# Minibinder replacements against peptide deformylase

The target is peptide deformylase from Roseobacteraceae.

Target sequence: MILPILNHPDPRLAKAAPESGGVTSDLQILAADLLETMYAAPGRGLAATQVGREARMFVMDTSDWQDGGRRQPYVCIDPEITEQGSETASEDEGCLSIPGINASVERPETVTLAWTDLSGNRQTEELSGAKARVAQHEIDHLDGKLILDRIDPAERERLEAASAE

Starting binder sequence: NRYYERAKKMLEFMEEIVEKLKLDDSQKYRLYMPAVHFLALGKNDEKLFEKFIKFMKDFLEDLADDEDDFEEFMERFMELMEEFEEAAQ

This is the structural model for those sequences.
Amino acid sequence: MILPILNHPDPRLAKAAPESGGVTSDLQILAADLLETMYAAPGRGLAATQVGREARMFVMDTSDWQDGGRRQPYVCIDPEITEQGSETASEDEGCLSIPGINASVERPETVTLAWTDLSGNRQTEELSGAKARVAQHEIDHLDGKLILDRIDPAERERLEAASAE
Amino acid sequence: NRYYERAKKMLEFMEEIVEKLKLDDSQKYRLYMPAVHFLALGKNDEKLFEKFIKFMKDFLEDLADDEDDFEEFMERFMELMEEFEEAAQ
Repeated sequence: MILPILNHPDPRLAKAAPESGGVTSDLQILAADLLETMYAAPGRGLAATQVGREARMFVMDTSDWQDGGRRQPYVCIDPEITEQGSETASEDEGCLSIPGINASVERPETVTLAWTDLSGNRQTEELSGAKARVAQHEIDHLDGKLILDRIDPAERERLEAASAE
Repeated sequence: NRYYERAKKMLEFMEEIVEKLKLDDSQKYRLYMPAVHFLALGKNDEKLFEKFIKFMKDFLEDLADDEDDFEEFMERFMELMEEFEEAAQ
């Protein structure tokens, strides 16, 4: 099912998601709905909080699926960044919950992501490139944070003023 | 809701496969990840979903004591998934 995506400044976007407490069939159905919603948008990542669900889960697919490539989705339950690389980069990020806005965001280039998969098993993977950036973006959503929280206040004020027009 | 009923029915079939074939945690992941992806193709294409349900019922009825049945199921299920992805494009 395609779910409605919440737009800033909806207060649910600022609310941290609780840990899942386990993988249930309702959570597995939500994962499917998040994937369908992400692909239809289209997006490279989507957090449960962006569709108004209080679940600590995100999905992402950074493959070339929009250009006819094979879909390679991640479903990450109770995700955690356990390590970060020392190298950072600034890149433009958009957000499905802030249509028409891009912000230059500085992030570690590599991270180690731990998460619970759909079978309830804990996974660990070192991510780089688009995967690392998208995973960090989605975890921010689960912590009630937007890309607007990652830029200086003057830049945020300017972007929010332009978006309100 | 027809989507929710379909999703619940699909997950019931997955649980039945897990129990009958005594799947370990790695095999469960290999089963649930494509199943969730199939639901995410969720174009409400009733014909595609009925084709999947028929496939699942036929497989479970033909299930034998052969320990390779899970790998045969997964090969056919992944082929079905590729067909649906192509149709969704």

All structures and binding outcomes here are computed predictions, and none comes from an experiment.

## Design 1: L to K at position 11, K to Q at 28, Y to Q at 32, E to G at 82

These replacements, in binder helices 1, 2 and 4, are inferior by the score, so the starting binder remains the running best. Neither sequence is placed reliably on the target, which leaves no contacts to explain the difference.

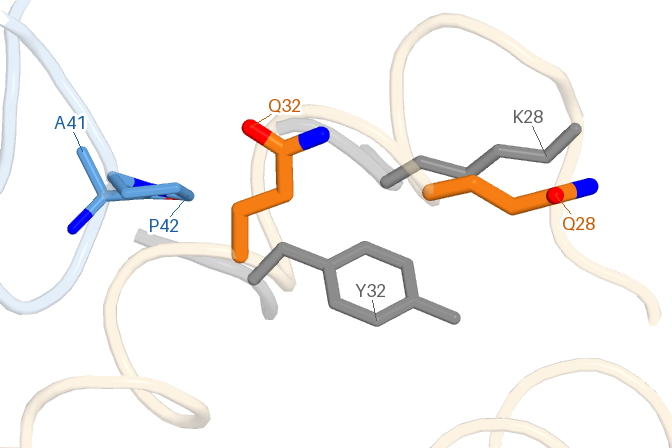
Y to Q at 32 and K to Q at 28 near target A41 and P42, overlaid on the new pose, with old side chains gray, new ones orange and target residues blue. Dashes in these pictures mark polar contacts in a single prediction; the text follows the consensus of the predictions, so the two can differ.

## Design 2: Y to N at position 29, H to Q at 37, M to K at 78

Predicted affinity rises sharply, and this becomes the running best. The binder now takes a defined position. On its helix 2, Q37 rests against target P73, and N29 grazes the target loop at D117, L118 and S119. K78, in helix 4, makes no lasting contact. Smaller polar side chains may let helix 2 settle, but no single replacement can take the credit.

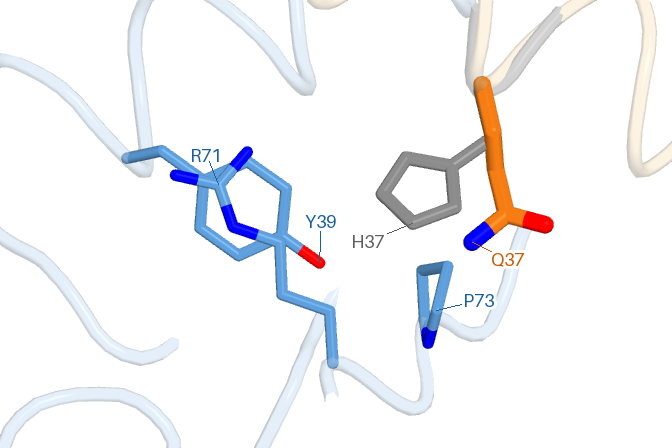
H to Q at 37, with target Y39, R71 and P73.

## Design 3: Y to F at position 4, L to K at 11, G to V at 42

The result is a large predicted loss, and the model no longer places the binder reliably. In the running best, Y4 on helix 1 lies against target M1, I29 and D33 and hydrogen-bonds to D33. F lacks the hydroxyl for such a bond. Binder L11 meets target S25 and I29, where K would bring charge to a partly nonpolar surface. V also adds bulk where binder G42 skims target E36. Any of these could contribute.

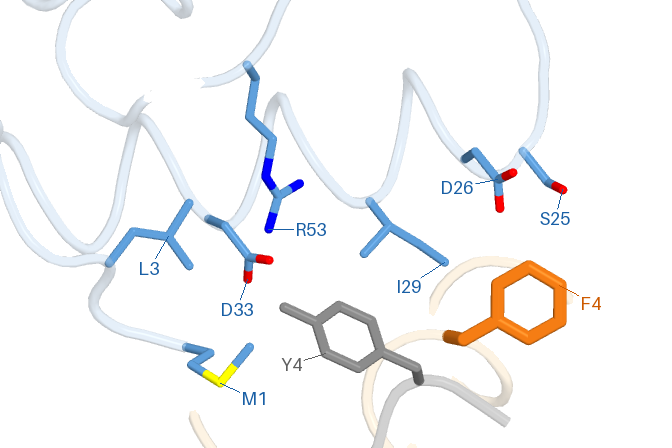
Y to F at 4, with target M1, I29, D33 and their neighbors.

## Design 4: Q to W at position 37, A to L at 40

This helix 2 pair is expected to reduce affinity greatly. Binder A40 sits against A32, L35 and E36 of a target helix, while binder Q37 meets target P73. Both replacements are larger, and no dependable pose remains. Crowding is plausible, since a methyl group between closely packed helices often leaves little room to grow.

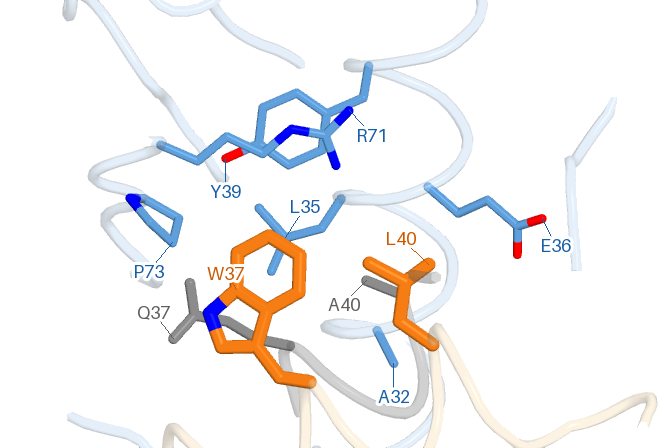
A to L at 40 and Q to W at 37, with target A32, L35, E36 and P73.

## Design 5: L to R at position 11, V to I at 36, G to Q at 42

Predicted affinity falls steeply, and the binder's placement becomes uncertain. In the running best, V36 of helix 2 nestles among target Q28, A31, A32 and L118, where even one extra carbon might fit poorly. This design also puts a charge at binder position 11, beside target I29, and enlarges position 42, near target E36, so the cause is unresolved.

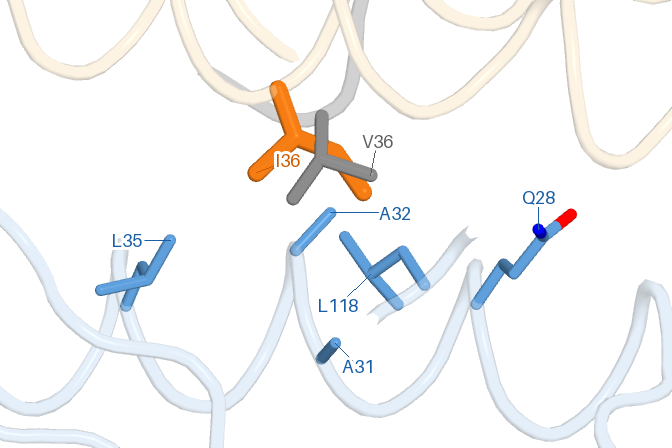
V to I at 36, with target Q28, A31, A32, L35 and L118.

## Design 6: Q to M at position 37, L to T at 39

The pair is far inferior by the score and yields no trustworthy pose. Binder L39, on helix 2, covers target A32, and the shorter, more polar T would probably cover it less well while favoring a helix less. M removes the amide that lies against target P73. Design 2 stays the running best.

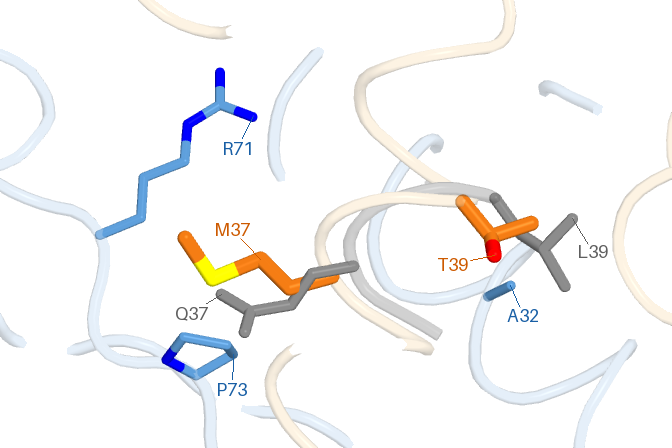
Q to M at 37 and L to T at 39, with target A32, R71 and P73.

## Design 7: L to I at position 11, D to E at 65

A large predicted gain makes this the running best. Binder L11 touches target S25 and I29, whereas I11 touches S25 and Q28. Nearby contacts on helix 1 shift too. Binder Y3 gains hydrogen bonds to target D33 and the backbone of M1. Binder Y4 trades its bond to D33 for one to D26 and stops touching M1.

The earlier branch point of I may reseat the helix while keeping this position nonpolar. Binder loop position 65 stays clear of the target as either D or E, though an indirect effect cannot be excluded.

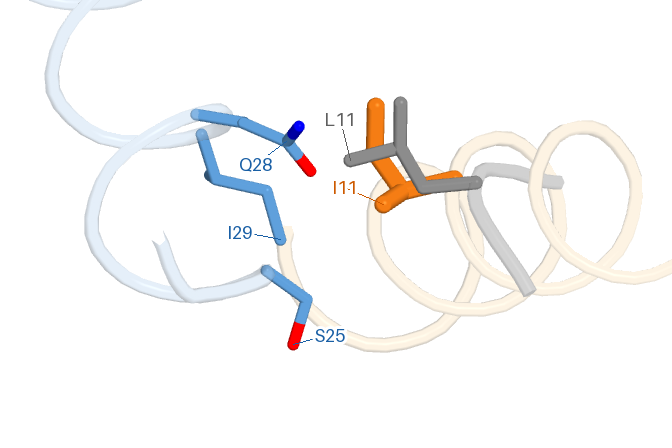
L to I at 11, with target S25, Q28 and I29.

## Design 8: I to P at position 11, E to K at 15, A to E at 40, L to E at 41

These replacements are expected to reduce affinity severely, and the pose becomes unreliable. P tends to disrupt a helix, here where binder I11 meets target S25 and Q28. K reverses the charge of binder E15, which only brushes those residues. On helix 2, E at position 40 would face the like charge of target E36, and E at 41 removes a nonpolar side chain lying against target Y39 and R71. Their separate costs are unknown.

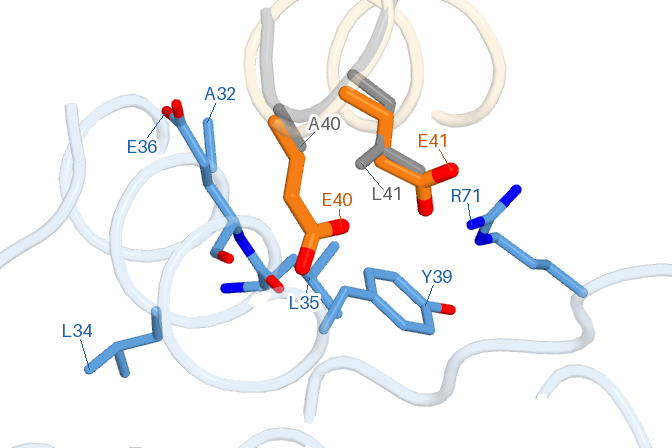
A to E at 40 and L to E at 41, overlaid on the earlier pose, with target A32, E36, Y39 and R71.

## Design 9: M to A at position 14, N to E at 29, K to E at 54, E to D at 71

This design is superior by the score and becomes the running best. Where binder N29 only grazes the target loop, E29 lies against D117 and hydrogen-bonds to the backbone of L118 and S119. A carboxylate is a good acceptor for backbone NH groups, and the longer reach of E may outweigh repulsion from D117. Binder A40 also picks up contact with target L35.

Binder positions 14, 54 and 71, in helices 1, 3 and 4, have no persistent target contact before or after. E29 is therefore the likeliest contributor, although it is not tested alone.

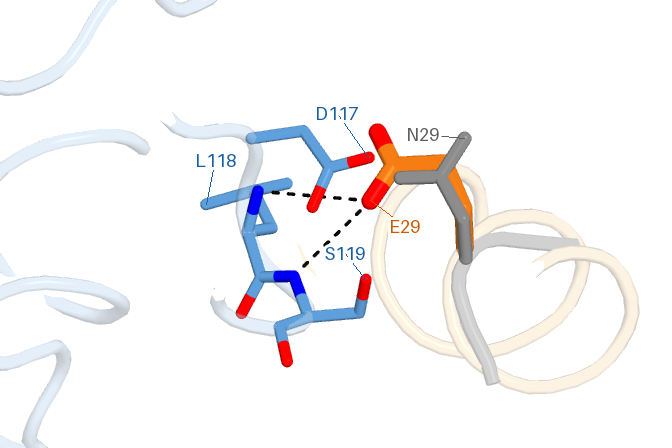
N to E at 29, with target D117, L118 and S119.

## Design 10: Y to F at position 32, E to H at 82

Predicted affinity falls a long way, with no credible pose left. Binder Y32, on helix 2, lies against target Q28, L118 and S119, and F keeps the ring but drops the hydroxyl. That group may suit these partly polar surroundings, but it shows no hydrogen bond to the target. Binder E82, in helix 4, is off the interface, so the contacts do not readily explain the size of the loss.

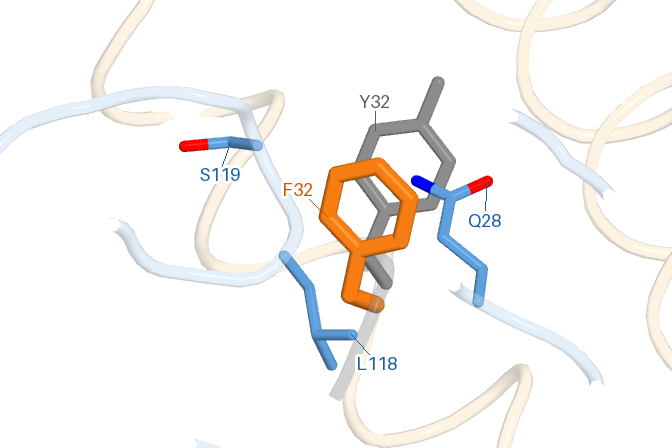
Y to F at 32, overlaid on the earlier pose, with target Q28, L118 and S119.

## Design 11: Y to E at position 3, K to R at 43

This pair brings a large predicted loss. Binder E3 still touches target M1 but lacks the hydrogen bond that Y3 makes to its backbone. On helix 2, R43 forms a salt bridge with target D33, in place of the one between K43 and target E36. Binder L41 also loses contact with target Y39 and R71. The changed pairing may draw helix 2 out of position, or the altered helix 1 may shift the whole binder.

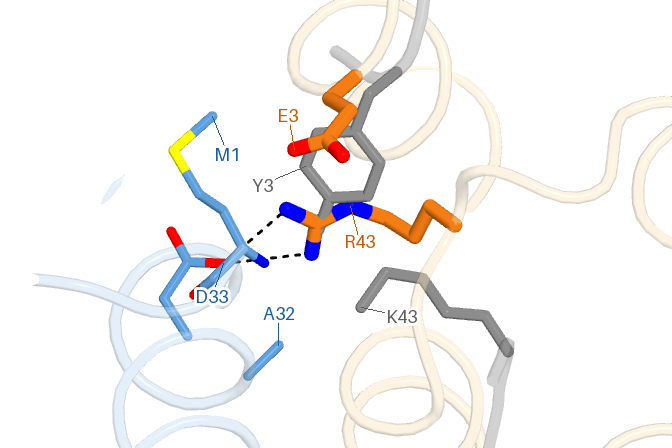
K to R at 43 and Y to E at 3, overlaid on the new pose, with target M1, A32 and D33.

## Design 12: A to R at position 7, V to T at 36

The design is much inferior by the score, and its position on the target is uncertain. Binder A7, on helix 1, sits against target I29, where a long, charged R may not fit. T resembles V in shape but would bring a hydroxyl into the nonpolar patch of target A31, A32 and L118. Either could be costly.

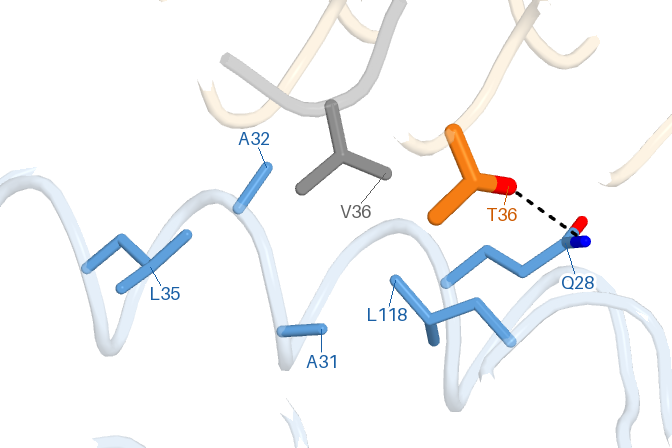
V to T at 36, with target A31, A32, L118 and their neighbors.

## Design 13: D to N at position 25, E to Q at 29, Q to R at 37, K to G at 47

Predicted affinity drops heavily, and no reliable pose emerges. Binder D25, on helix 2, touches target N121, and binder E29 bonds to the backbone of target L118 and S119. Neutralizing both should ease repulsion from target D117 but may weaken those bonds. Meanwhile, R adds bulk and charge beside target P73, and G could loosen binder helix 3, away from the interface.

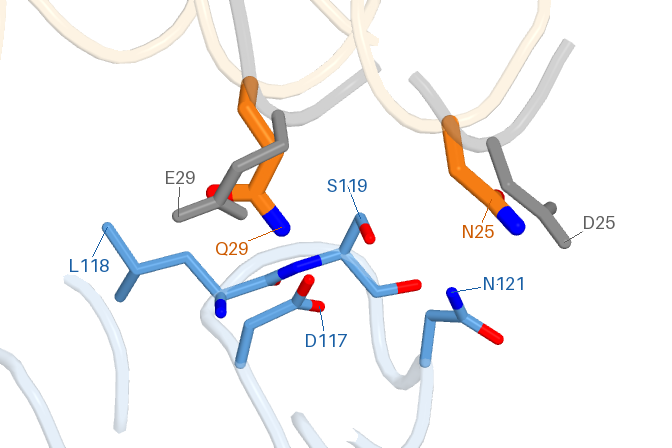
E to Q at 29 and D to N at 25, overlaid on the earlier pose, with target D117, L118, S119 and N121.

## Design 14: A to R at position 7, D to E at 25, V to S at 36, L to I at 41

The outcome is a steep predicted loss, without a well-defined pose. R again replaces the small binder residue facing target I29, and S would leave target A31, A32 and L118 less covered than V does. The other replacements keep their chemistry but change shape, at position 25 against target N121 and at 41 against target Y39 and R71. None is isolated.

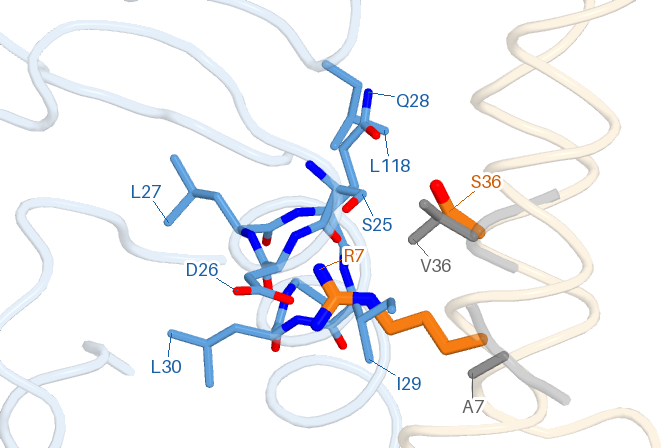
V to S at 36 and A to R at 7, overlaid on the earlier pose, with target Q28, I29, A31 and L118.

## Design 15: E to D at position 12, D to N at 25, E to N at 29

This set is expected to reduce affinity substantially and leaves the placement in doubt. Returning to N29 probably gives up the binder's bonds to the backbone of target L118 and S119. Yet designs 2 and 7 hold a pose with N29, so other replacements may matter. N at 25, beside target N121, is shared with design 13, and D at the noncontacting position 12 could weaken helix 1.

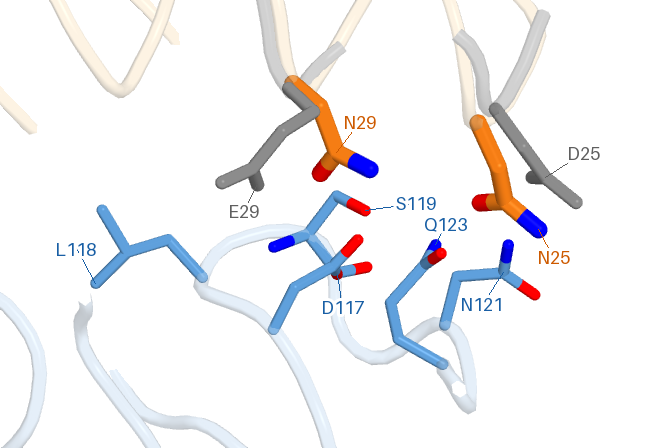
E to N at 29 and D to N at 25, overlaid on the earlier pose, with target D117, L118, S119 and N121.

## Design 16: Y to W at position 3, Y to Q at 32, V to H at 36

Predicted affinity falls far below that of the running best, and the model finds no convincing pose. W removes the hydroxyl from binder Y3, which bonds to the backbone of target M1. Q removes the ring lying against target Q28, L118 and S119. H brings a larger, polar ring to target A31, A32 and L118. Each plausibly disturbs the fit.

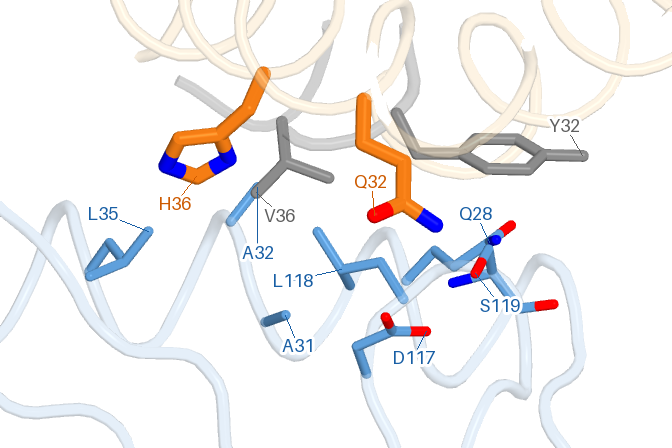
V to H at 36 and Y to Q at 32, overlaid on the earlier pose, with target Q28, A31, A32, L118 and S119.

## What the predictions favor

Design 9 is the best overall, far superior to the start by the score and with a confidently modelled interface. It carries the replacements from designs 2, 7 and 9.

Final binder sequence: NRYYERAKKMIEFAEEIVEKLKLDDSQKERLYMPAVQFLALGKNDEKLFEKFIEFMKDFLEDLAEDEDDFDEFMERFKELMEEFEEAAQ

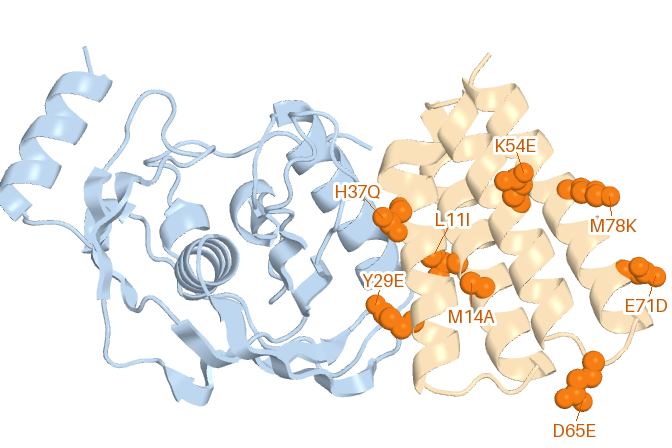
The final complex, with the target pale blue, the binder pale orange and side chains that differ from the start as orange spheres.

Binder helices 1 and 2 carry the interface. On helix 1, the predictions favor Y3 bonded to the backbone of target M1, a small A7 against target I29, and a nonpolar I11 against target S25, Q28 and I29. Binder Y4 hydrogen-bonds to target D33 in the final model, though its partner varies between models.

On helix 2, they favor E29 reaching the backbone of target L118 and S119, with D25, K28 and aromatic Y32 along the same target loop. Compact, nonpolar V36 and A40 fit around target A32, supported by L39, while binder M33 covers target V75 and L118. Binder Q37 meets target P73, L41 lies against target Y39 and R71, and K43 pairs with target E36.

The predictions argue against charge at binder positions 7 and 11, added bulk or polarity at 36 and 40, and replacing the interface tyrosines. Every design combines several replacements, so these preferences are inferences, firmest where several designs agree, as at position 36.